# Designing a nanobody against an enterobacterial LuxR-type helix-turn-helix protein

This site on an HTH LuxR-type domain-containing protein from Enterobacteriaceae poses a mixed chemical problem. A binder has to satisfy the backbone of an exposed N-terminal strand and cover a greasy patch of helix, with basic side chains on one flank and acidic ones on the other.

Target sequence: MTKAYNLNVLRNLFPELTKMQIEVSALYSLGCTYEVIADIHHISPNTVRSHLRESTKALNVDGHESLRAVFLLRTHIHILEKVTK

Starting nanobody (VHH): QVQLVESGGGLVQAGGSLRLSCAASGSLFNVVLMGWYRQAPGKQRELVAAITPRGKAMYADSVKGRFTISRDNAKNTVYLQMNSLKPGDTAVYYCNLLLIRGDILFDYWGQGTQVTVSS

Co-folded model of the target and the binder:
Amino acid sequence: MTKAYNLNVLRNLFPELTKMQIEVSALYSLGCTYEVIADIHHISPNTVRSHLRESTKALNVDGHESLRAVFLLRTHIHILEKVTK
Amino acid sequence: QVQLVESGGGLVQAGGSLRLSCAASGSLFNVVLMGWYRQAPGKQRELVAAITPRGKAMYADSVKGRFTISRDNAKNTVYLQMNSLKPGDTAVYYCNLLLIRGDILFDYWGQGTQVTVSS
């Protein structure tokens, strides 16, 4: 099964976040470690942590697990809205 | 545009070893991650291991110390060496490839290969 995810749709779901913040948060929500995300984007793990922290502030949530929960929730609600009518 | 060909699954006794291979072909620029997921009957698909093009690996806690992921960049192939196999490792193992091209994240999956660990 092959899926493609339009990151511009993610920008619409997360207007609070920059493009880099969306990419980092998406990989984090998929279960990637800070070190893997850092290697993918050629940045330090500390920079990844900073992107995640800024994302939690932008979404007004506490901690990275809440960030993951909000990210997954908004994307799941979007999918449900597309299939219900 | 991307094809994933898996091999190496089969039946093995507990304590044994298997090595899975996944060869990728097609339009492979901007690959960000390759790895393995597994799904047992009645369970959700779960990450087993993944590796970046530069060699950074991650593992599920349940397989840490027993499984090793590696890649051969020249062959665009990733390997999963599975040692000290337990009946709980029985599942279909799927090769996965993520790439980002422009504003699109592509999520490719192989057909899966059965791994069965007998007690």

Every structure and outcome here is computed, and none has been measured. Numbering is sequential along each chain rather than by an antibody scheme.

At the start, the binder's CDR3 pairs with the target backbone at Lys3, Tyr5 and Leu7, while CDR1 and CDR2 meet the target from Cys32 to His42. Each design adds binder substitutions to the reference, the best design so far, and is compared with it.

## Design 1: Leu33Gln/Leu98Ala/Asp103Gly/Phe106Leu

Predicted affinity falls, and no reliable complex emerges. In the reference, Asp103 forms salt bridges with target Arg11 and Lys19 and a hydrogen bond with Asn8, none of which a glycine side chain could replace. The other substitutions shrink hydrophobic side chains or make them polar, so the cause may be shared.

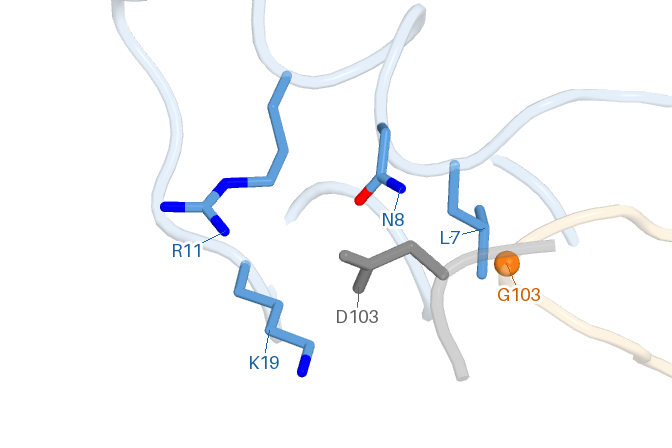
Asp103Gly near target Leu7, Asn8, Arg11 and Lys19, with the old side chain gray, the new one orange and target residues blue. Throughout, dashed lines are the polar contacts of just the one model drawn; a bond that most other predictions lack is treated as absent in the text.

## Design 2: Val32Ile/Met58Asn/Asp103Tyr/Phe106Glu

This design underperforms in silico, and its placement is uncertain. Tyrosine removes the charge facing target Arg11 and Lys19. Asparagine may be too short to cover target Cys32, Thr33 and Val36 as Met58 does, and glutamate puts a charge where Phe106 rests on target Ala4.

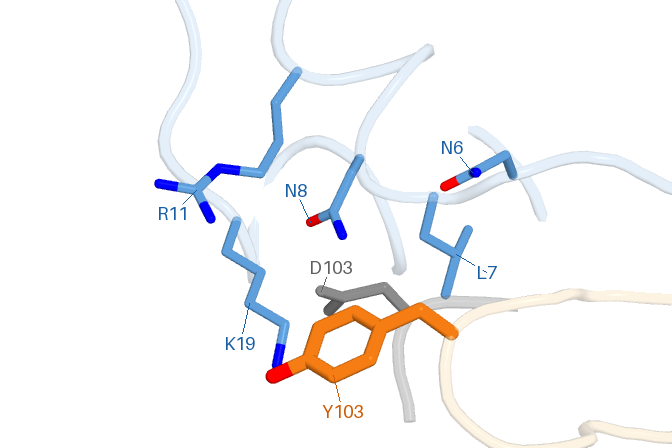
Asp103Tyr beside target Asn6, Leu7, Asn8, Arg11 and Lys19.

## Design 3: Val32Ile/Lys56Tyr/Ile100Gly/Ile104Val

Predicted affinity is lower, with no dependable binding mode. Lys56 lies along target Glu35, Val36 and Asp39, an acidic surface that plausibly suits lysine better than tyrosine. Ile100 has no consistent target contact, but glycine there could loosen CDR3.

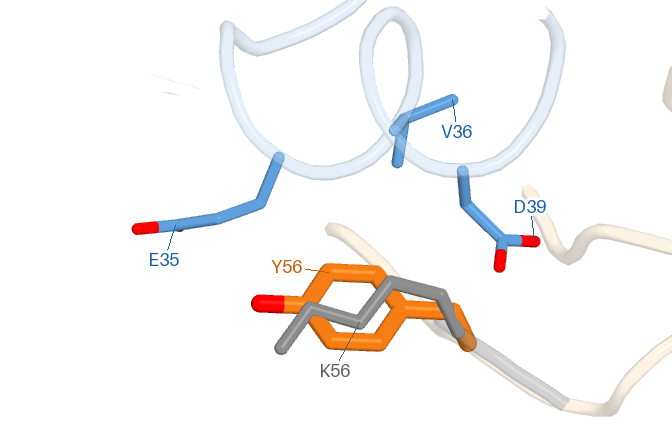
Lys56Tyr with target Glu35, Val36 and Asp39.

## Design 4: Val32Met/Thr52Tyr

The pair is expected to reduce affinity and leaves the docking unresolved. Thr52 sits against target Val36 and hydrogen-bonds to Asp39, where a tyrosine ring may not fit. Methionine also lengthens the side chain facing target Ile40, so either could contribute.

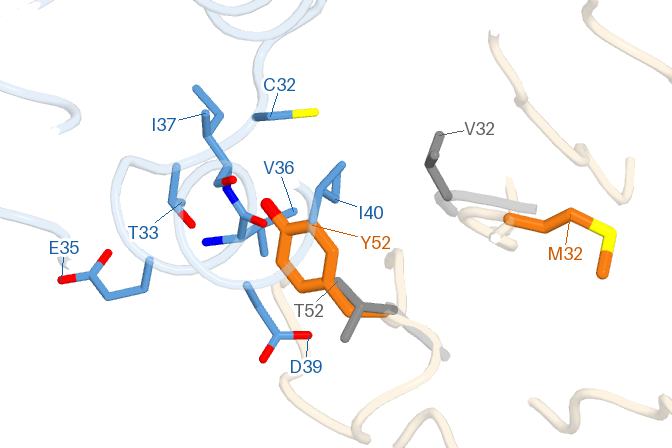
Thr52Tyr and Val32Met laid onto the reference pose, near target Val36, Asp39 and Ile40.

## Design 5: Arg54Lys/Asp103Val

Predicted affinity drops, and the complex cannot be placed with confidence. Both original residues make salt bridges, Arg54 with target Asp39 and Asp103 with target Arg11 and Lys19. Lysine keeps the charge but lacks arginine's broad hydrogen-bonding group, while valine gives up charge altogether.

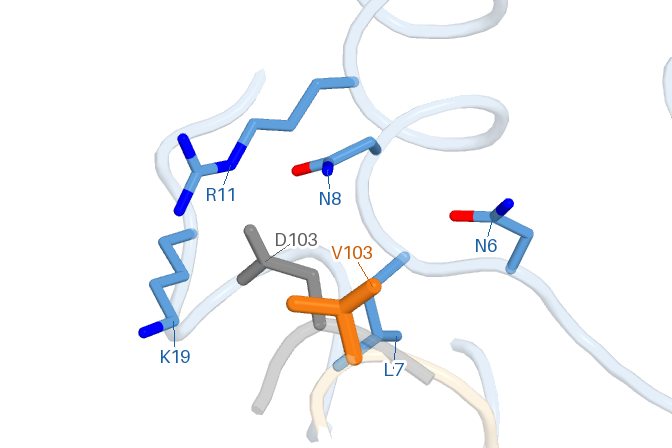
Asp103Val among target Asn6, Leu7, Asn8, Arg11 and Lys19.

## Design 6: Thr52Ser/Leu105Pro/Asp107Leu/Tyr108Arg

These substitutions underperform in silico and yield no trustworthy pose. Leu105 and Asp107 pair with the backbone of target Tyr5 and Lys3, respectively. Proline has no amide hydrogen and fits poorly within a strand, making it a likely contributor, though it is not tested alone.

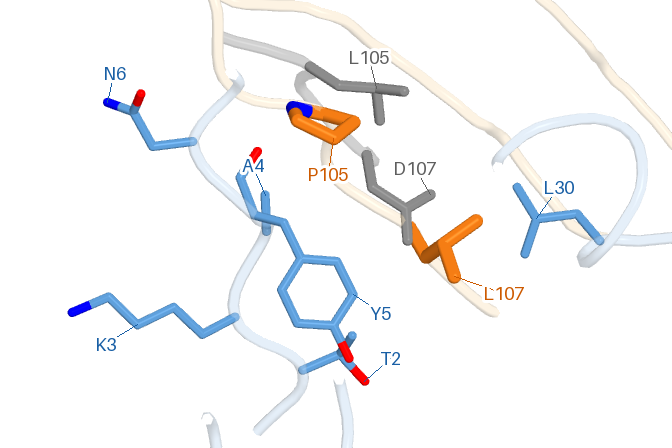
Leu105Pro and Asp107Leu with target Thr2 through Asn6 and Leu30.

## Design 7: Val32Leu/Met58Glu/Phe106Tyr/Asp107Ser

Predicted affinity is lower, and the binding geometry is unclear. Glutamate brings a negative charge to the largely uncharged patch that Met58 covers, close to target Glu35. Serine shortens the side chain lying against target Lys3.

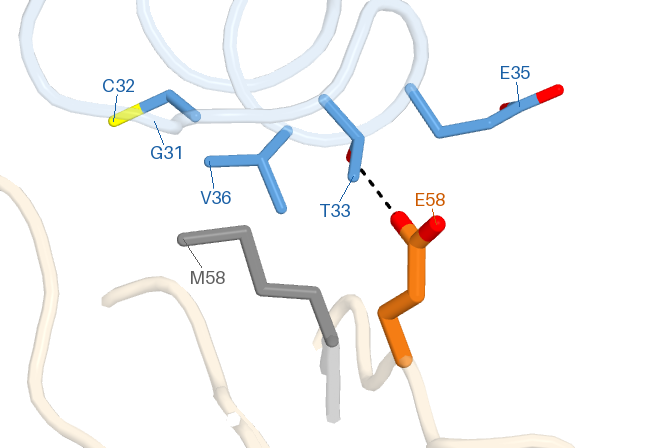
Met58Glu beside target Gly31, Cys32, Thr33, Glu35 and Val36.

## Design 8: Thr52Ser/Arg54Lys

Predicted affinity falls, without a credible complex. Serine keeps the hydroxyl of Thr52 and lysine the charge of Arg54, both of which engage target Asp39. The result suggests that shape matters too, through threonine's methyl group, arginine's guanidinium or both.

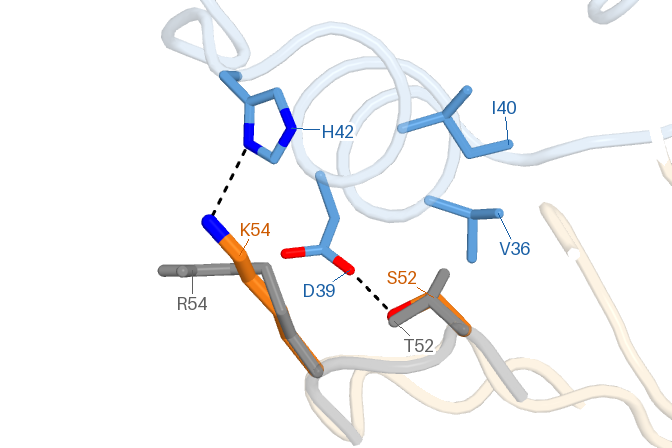
Arg54Lys and Thr52Ser around target Val36, Asp39, Ile40 and His42.

## Design 9: Phe29Pro/Val31Ile/Val32Leu/Phe106Tyr

Predicted affinity is essentially unchanged, so the starting nanobody remains the reference. Binder positions 29 and 31 make no lasting target contact before or after. Leu32 still meets target Ile40, and Tyr106 still meets Ala4. Their apparent tolerance here points to Met58Glu or Asp107Ser as the trouble in design 7.

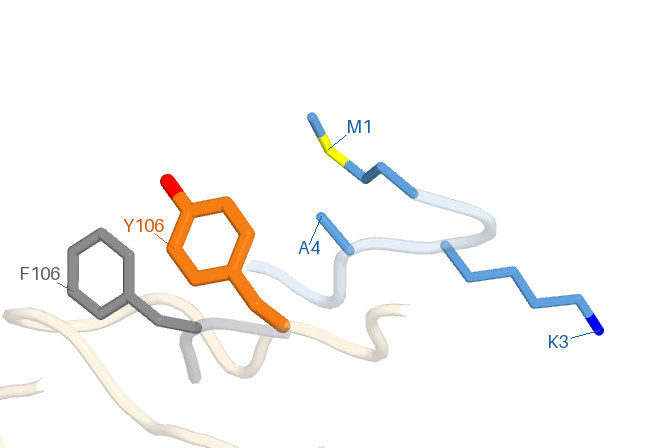
Phe106Tyr next to target Met1, Lys3 and Ala4.

## Design 10: Lys56Arg/Met58Tyr/Ile104Met/Phe106Val

This set is expected to reduce affinity and gives no settled orientation. It enlarges both Lys56 and Met58, which share target Val36, and reshapes Ile104 and Phe106, which share target Ala4. Crowding in CDR2 or poorer packing in CDR3 could be responsible.

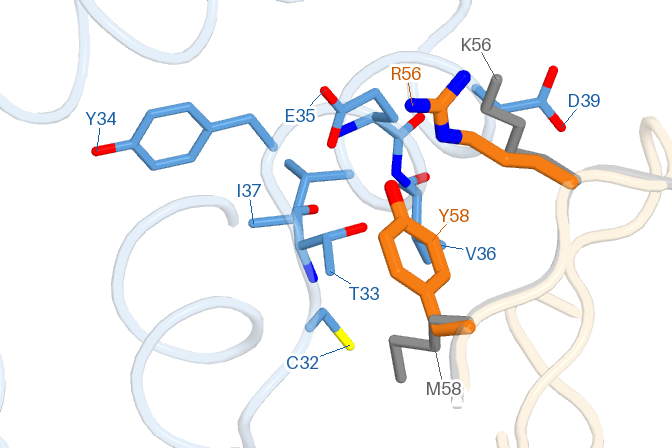
Met58Tyr and Lys56Arg laid onto the reference pose, near target Cys32, Thr33, Glu35, Val36 and Asp39.

## Design 11: Met58Gln/Asp107Gln

Predicted affinity rises, and this design becomes the reference. Gln58 keeps methionine's contacts with target Cys32, Thr33 and Val36 and adds hydrogen bonds to the backbone of Gly31 and Thr33. A neutral amide at this length seems to suit the patch, since the designs with shorter asparagine, charged glutamate or bulky tyrosine all fared worse.

Gln107 loses the backbone pairing with target Lys3 and only grazes Lys3, Tyr5 and Leu30. Elsewhere, binder Tyr37 gains a hydrogen bond to the target Leu30 backbone, and binder Leu98 settles against that residue. CDR3 contacts also shift, leaving Asp103 with just its salt bridge to target Lys19. The contacts favor Gln58 as the explanation, but the two substitutions are not separated.

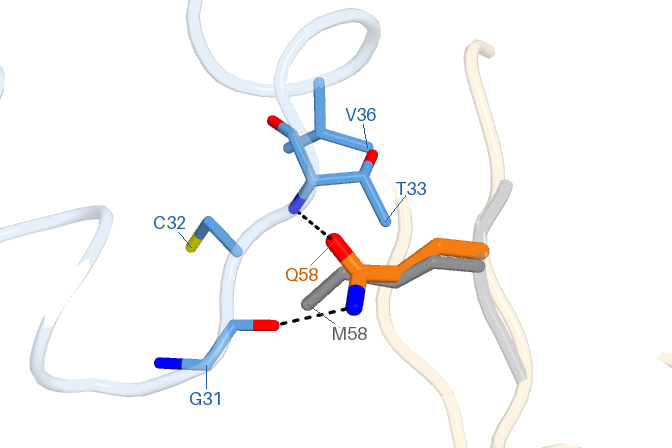
Met58Gln with target Gly31, Cys32, Thr33 and Val36.

## Design 12: Thr52Asn/Gly102Ile/Asp103Gly/Ile104Phe

Predicted affinity falls sharply, and no convincing pose remains. Glycine removes the salt bridge to target Lys19, and asparagine alters the group bonded to target Asp39. Bulkier residues on both sides of position 103 may also distort the loop, where Ile104 lies against target Asn6 in the reference.

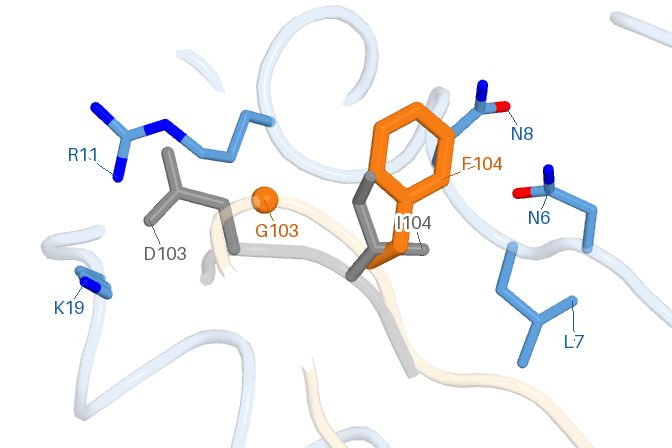
Asp103Gly and Ile104Phe laid onto the reference pose, beside target Asn6, Leu7, Asn8, Arg11 and Lys19.

## Design 13: Arg54Lys/Leu98Arg/Gly102Asp/Asp103Pro

The design underperforms in silico. Lys54 keeps the hydrogen bond to target His42 but loses the salt bridge to Asp39. Arg98 bonds to the target Leu30 backbone, while binder Tyr37 stops doing so. Pro103 makes a backbone bond with target Leu7 and touches Asn8. Asp102 takes over the salt bridge to target Lys19 but comes close to the like-charged Glu23. The new contacts apparently do not offset these costs.

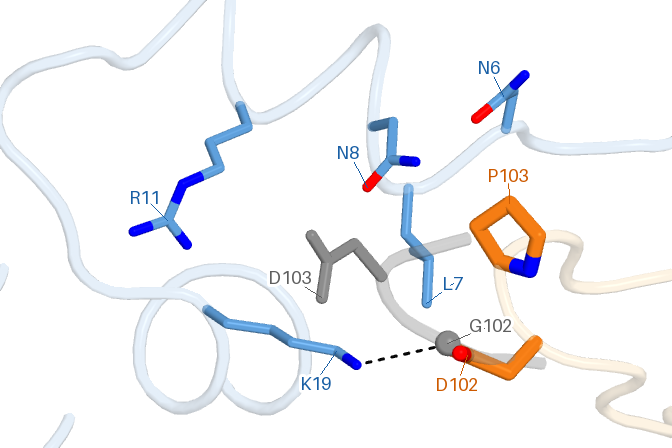
Asp103Pro and Gly102Asp near target Asn6, Leu7, Asn8, Arg11 and Lys19.

## Design 14: Val32Leu/Gly102Asp/Asp103Glu/Tyr108Gln

Predicted affinity is higher, and these substitutions join the reference. Glu103 trades the salt bridge with target Lys19 for one with Arg11, touches Asn8 and pairs with the Leu7 backbone. Its extra methylene may let it reach the charge while the main chain stays paired. Gln108 lies against target Met1 and bonds to its backbone, where Tyr108 had no consistent contact.

Binder Leu99 now meets target Met1, Ile104 meets Lys3, and Leu105 gains a backbone bond to Ala4, although the bond from binder Tyr37 to target Leu30 is lost. Leu32 keeps the contact with target Ile40, and Asp102 has no stable partner. Closer pairing along the strand is a plausible explanation, but no single substitution can take the credit.

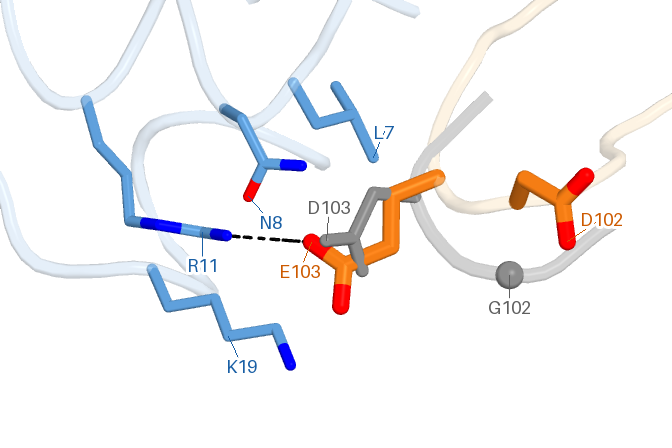
Asp103Glu and Gly102Asp near target Leu7, Asn8, Arg11 and Lys19, with the old binder laid onto the new pose.

## Design 15: Leu105Met/Phe106Pro

The pair is expected to reduce affinity greatly, and the docking becomes uncertain. In the reference, Leu105 pairs with the backbone of target Ala4 and Tyr5, while Phe106 covers target Met1 and Lys3. Proline removes that ring and probably disturbs the strand, though methionine may add to the loss.

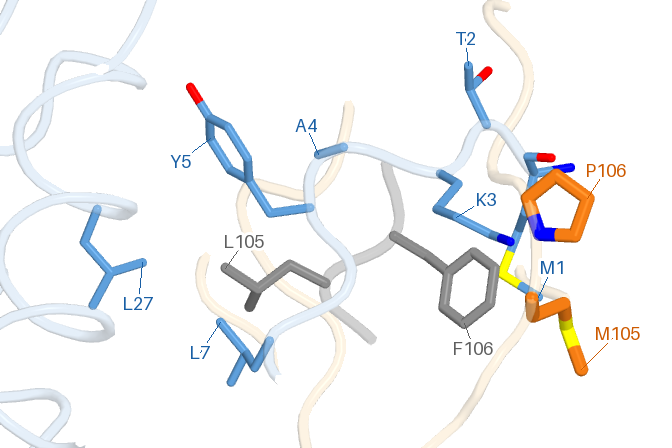
Leu105Met and Phe106Pro laid onto the reference pose, along target Met1 through Tyr5, Leu7 and Leu27.

## Design 16: Glu103Ile/Leu105Val

Predicted affinity falls. Ile103 keeps the backbone bond to target Leu7 but loses the Arg11 salt bridge and the Asn8 contact. Val105 still pairs with and touches target Tyr5 but loses the bond to Ala4. Both residues generally suit strands, so strand preference alone seems insufficient here.

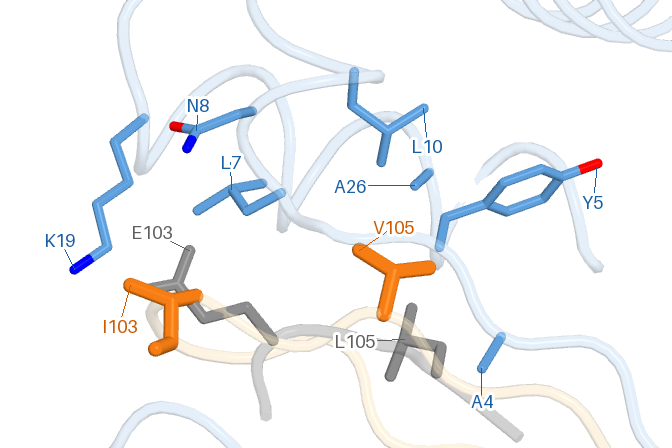
Leu105Val and Glu103Ile with target Ala4, Tyr5, Leu7, Asn8 and Lys19.

## Design 17: Arg101Leu/Leu105Pro

Predicted affinity is far lower. Arg101 only brushes target Met1, so leucine has little direct contact to lose. Pro105, however, loses the pairing with target Ala4 and Tyr5 and all stable contact. Binder Leu99 and Ile104 also let go of target Met1 and Lys3, and the salt bridge from Glu103 to target Arg11 disappears. This pattern suggests that proline unseats CDR3 well beyond its own position.

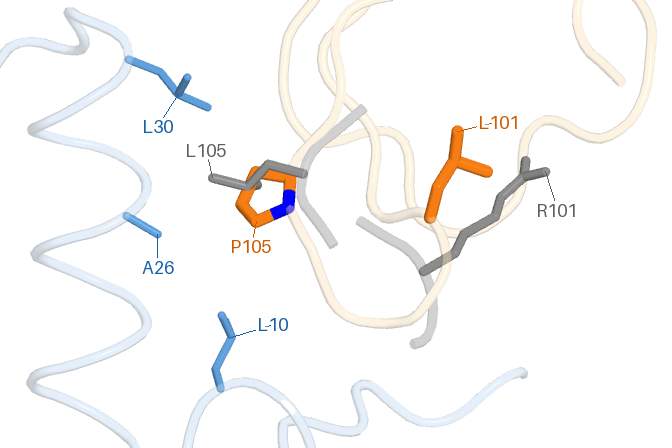
Leu105Pro and Arg101Leu near target Leu10, Ala26 and Leu30, with the old binder laid onto the new pose.

## Design 18: Leu32Trp/Thr52Lys/Ala57Val/Glu103Asp

This design underperforms in silico by a wide margin. Trp32 reaches target Leu27 as well as Ile40, and binder Pro53 and Leu98 gain packing on Ile40 and Leu27, respectively. Lys52 and Lys56 form salt bridges with target Asp39, but Arg54 loses its own, and Lys56 leaves target Glu35. Val57 loses a faint contact with target Val36. Asp103 bonds to target Asn8 but gives up Arg11.

The larger residues may force a less favorable arrangement around the helix. With so many contacts gained, however, the contacts alone do not explain the size of the drop.

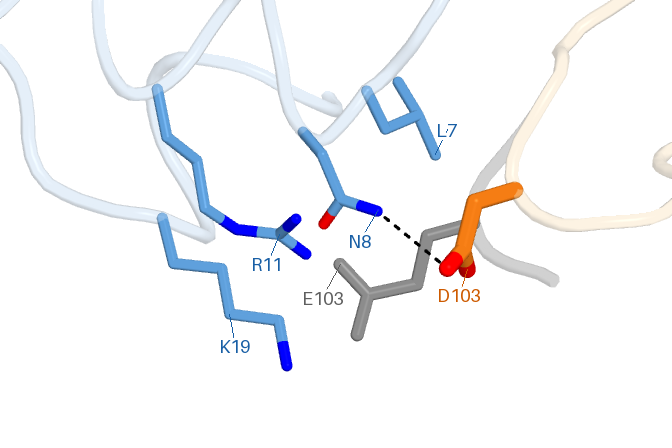
Glu103Asp beside target Leu7, Asn8, Arg11 and Lys19.

## The resulting nanobody

Design 14 is the best overall, carrying Val32Leu/Met58Gln/Gly102Asp/Asp103Glu/Asp107Gln/Tyr108Gln. Its predicted affinity is far higher than that of the start, although the modelled interface is only moderately confident.

Final sequence: QVQLVESGGGLVQAGGSLRLSCAASGSLFNVLLMGWYRQAPGKQRELVAAITPRGKAQYADSVKGRFTISRDNAKNTVYLQMNSLKPGDTAVYYCNLLLIRDEILFQQWGQGTQVTVSS

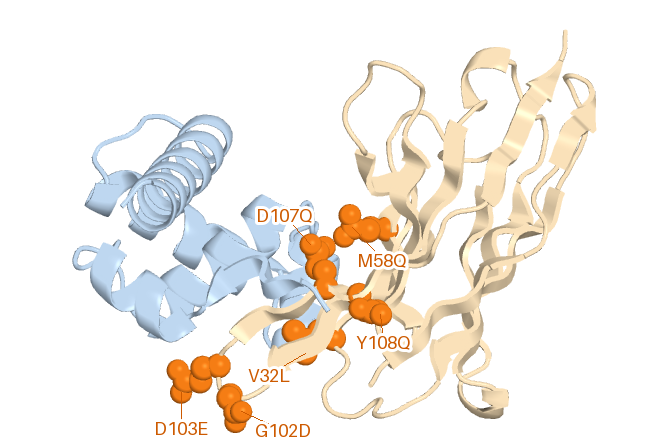
The final complex, with the target pale blue, the binder pale orange and the side chains that differ from the start as orange spheres.

## What the target wants from a binder

The predictions favor a CDR3 that runs along the target's N-terminus, with the backbones of Glu103, Leu105 and Gln107 paired to target Leu7, Ala4/Tyr5 and Thr2, respectively. They favor leucine at 105, hydrophobic packing from Ile104 and Phe106, and glutamine at 108 against target Met1. Position 103 does best with an acid, and glutamate reaches target Arg11 in the best design.

On the helical side, they favor Thr52 and Arg54 at target Asp39, Lys56 along the acidic surface, and neutral Gln58 bonded to the backbone of target Gly31 and Thr33. Medium-sized aliphatic residues suit binder position 32 against target Ile40 and position 98 against target Leu30.

The predictions argue against proline at 105 or 106, loss of the acid at 103, and bulky residues around target Val36 and Asp39. Every design that replaces Thr52 or Arg54 fares worse, even when the change is conservative. Because substitutions were always tested in groups, these preferences for individual positions remain inferences.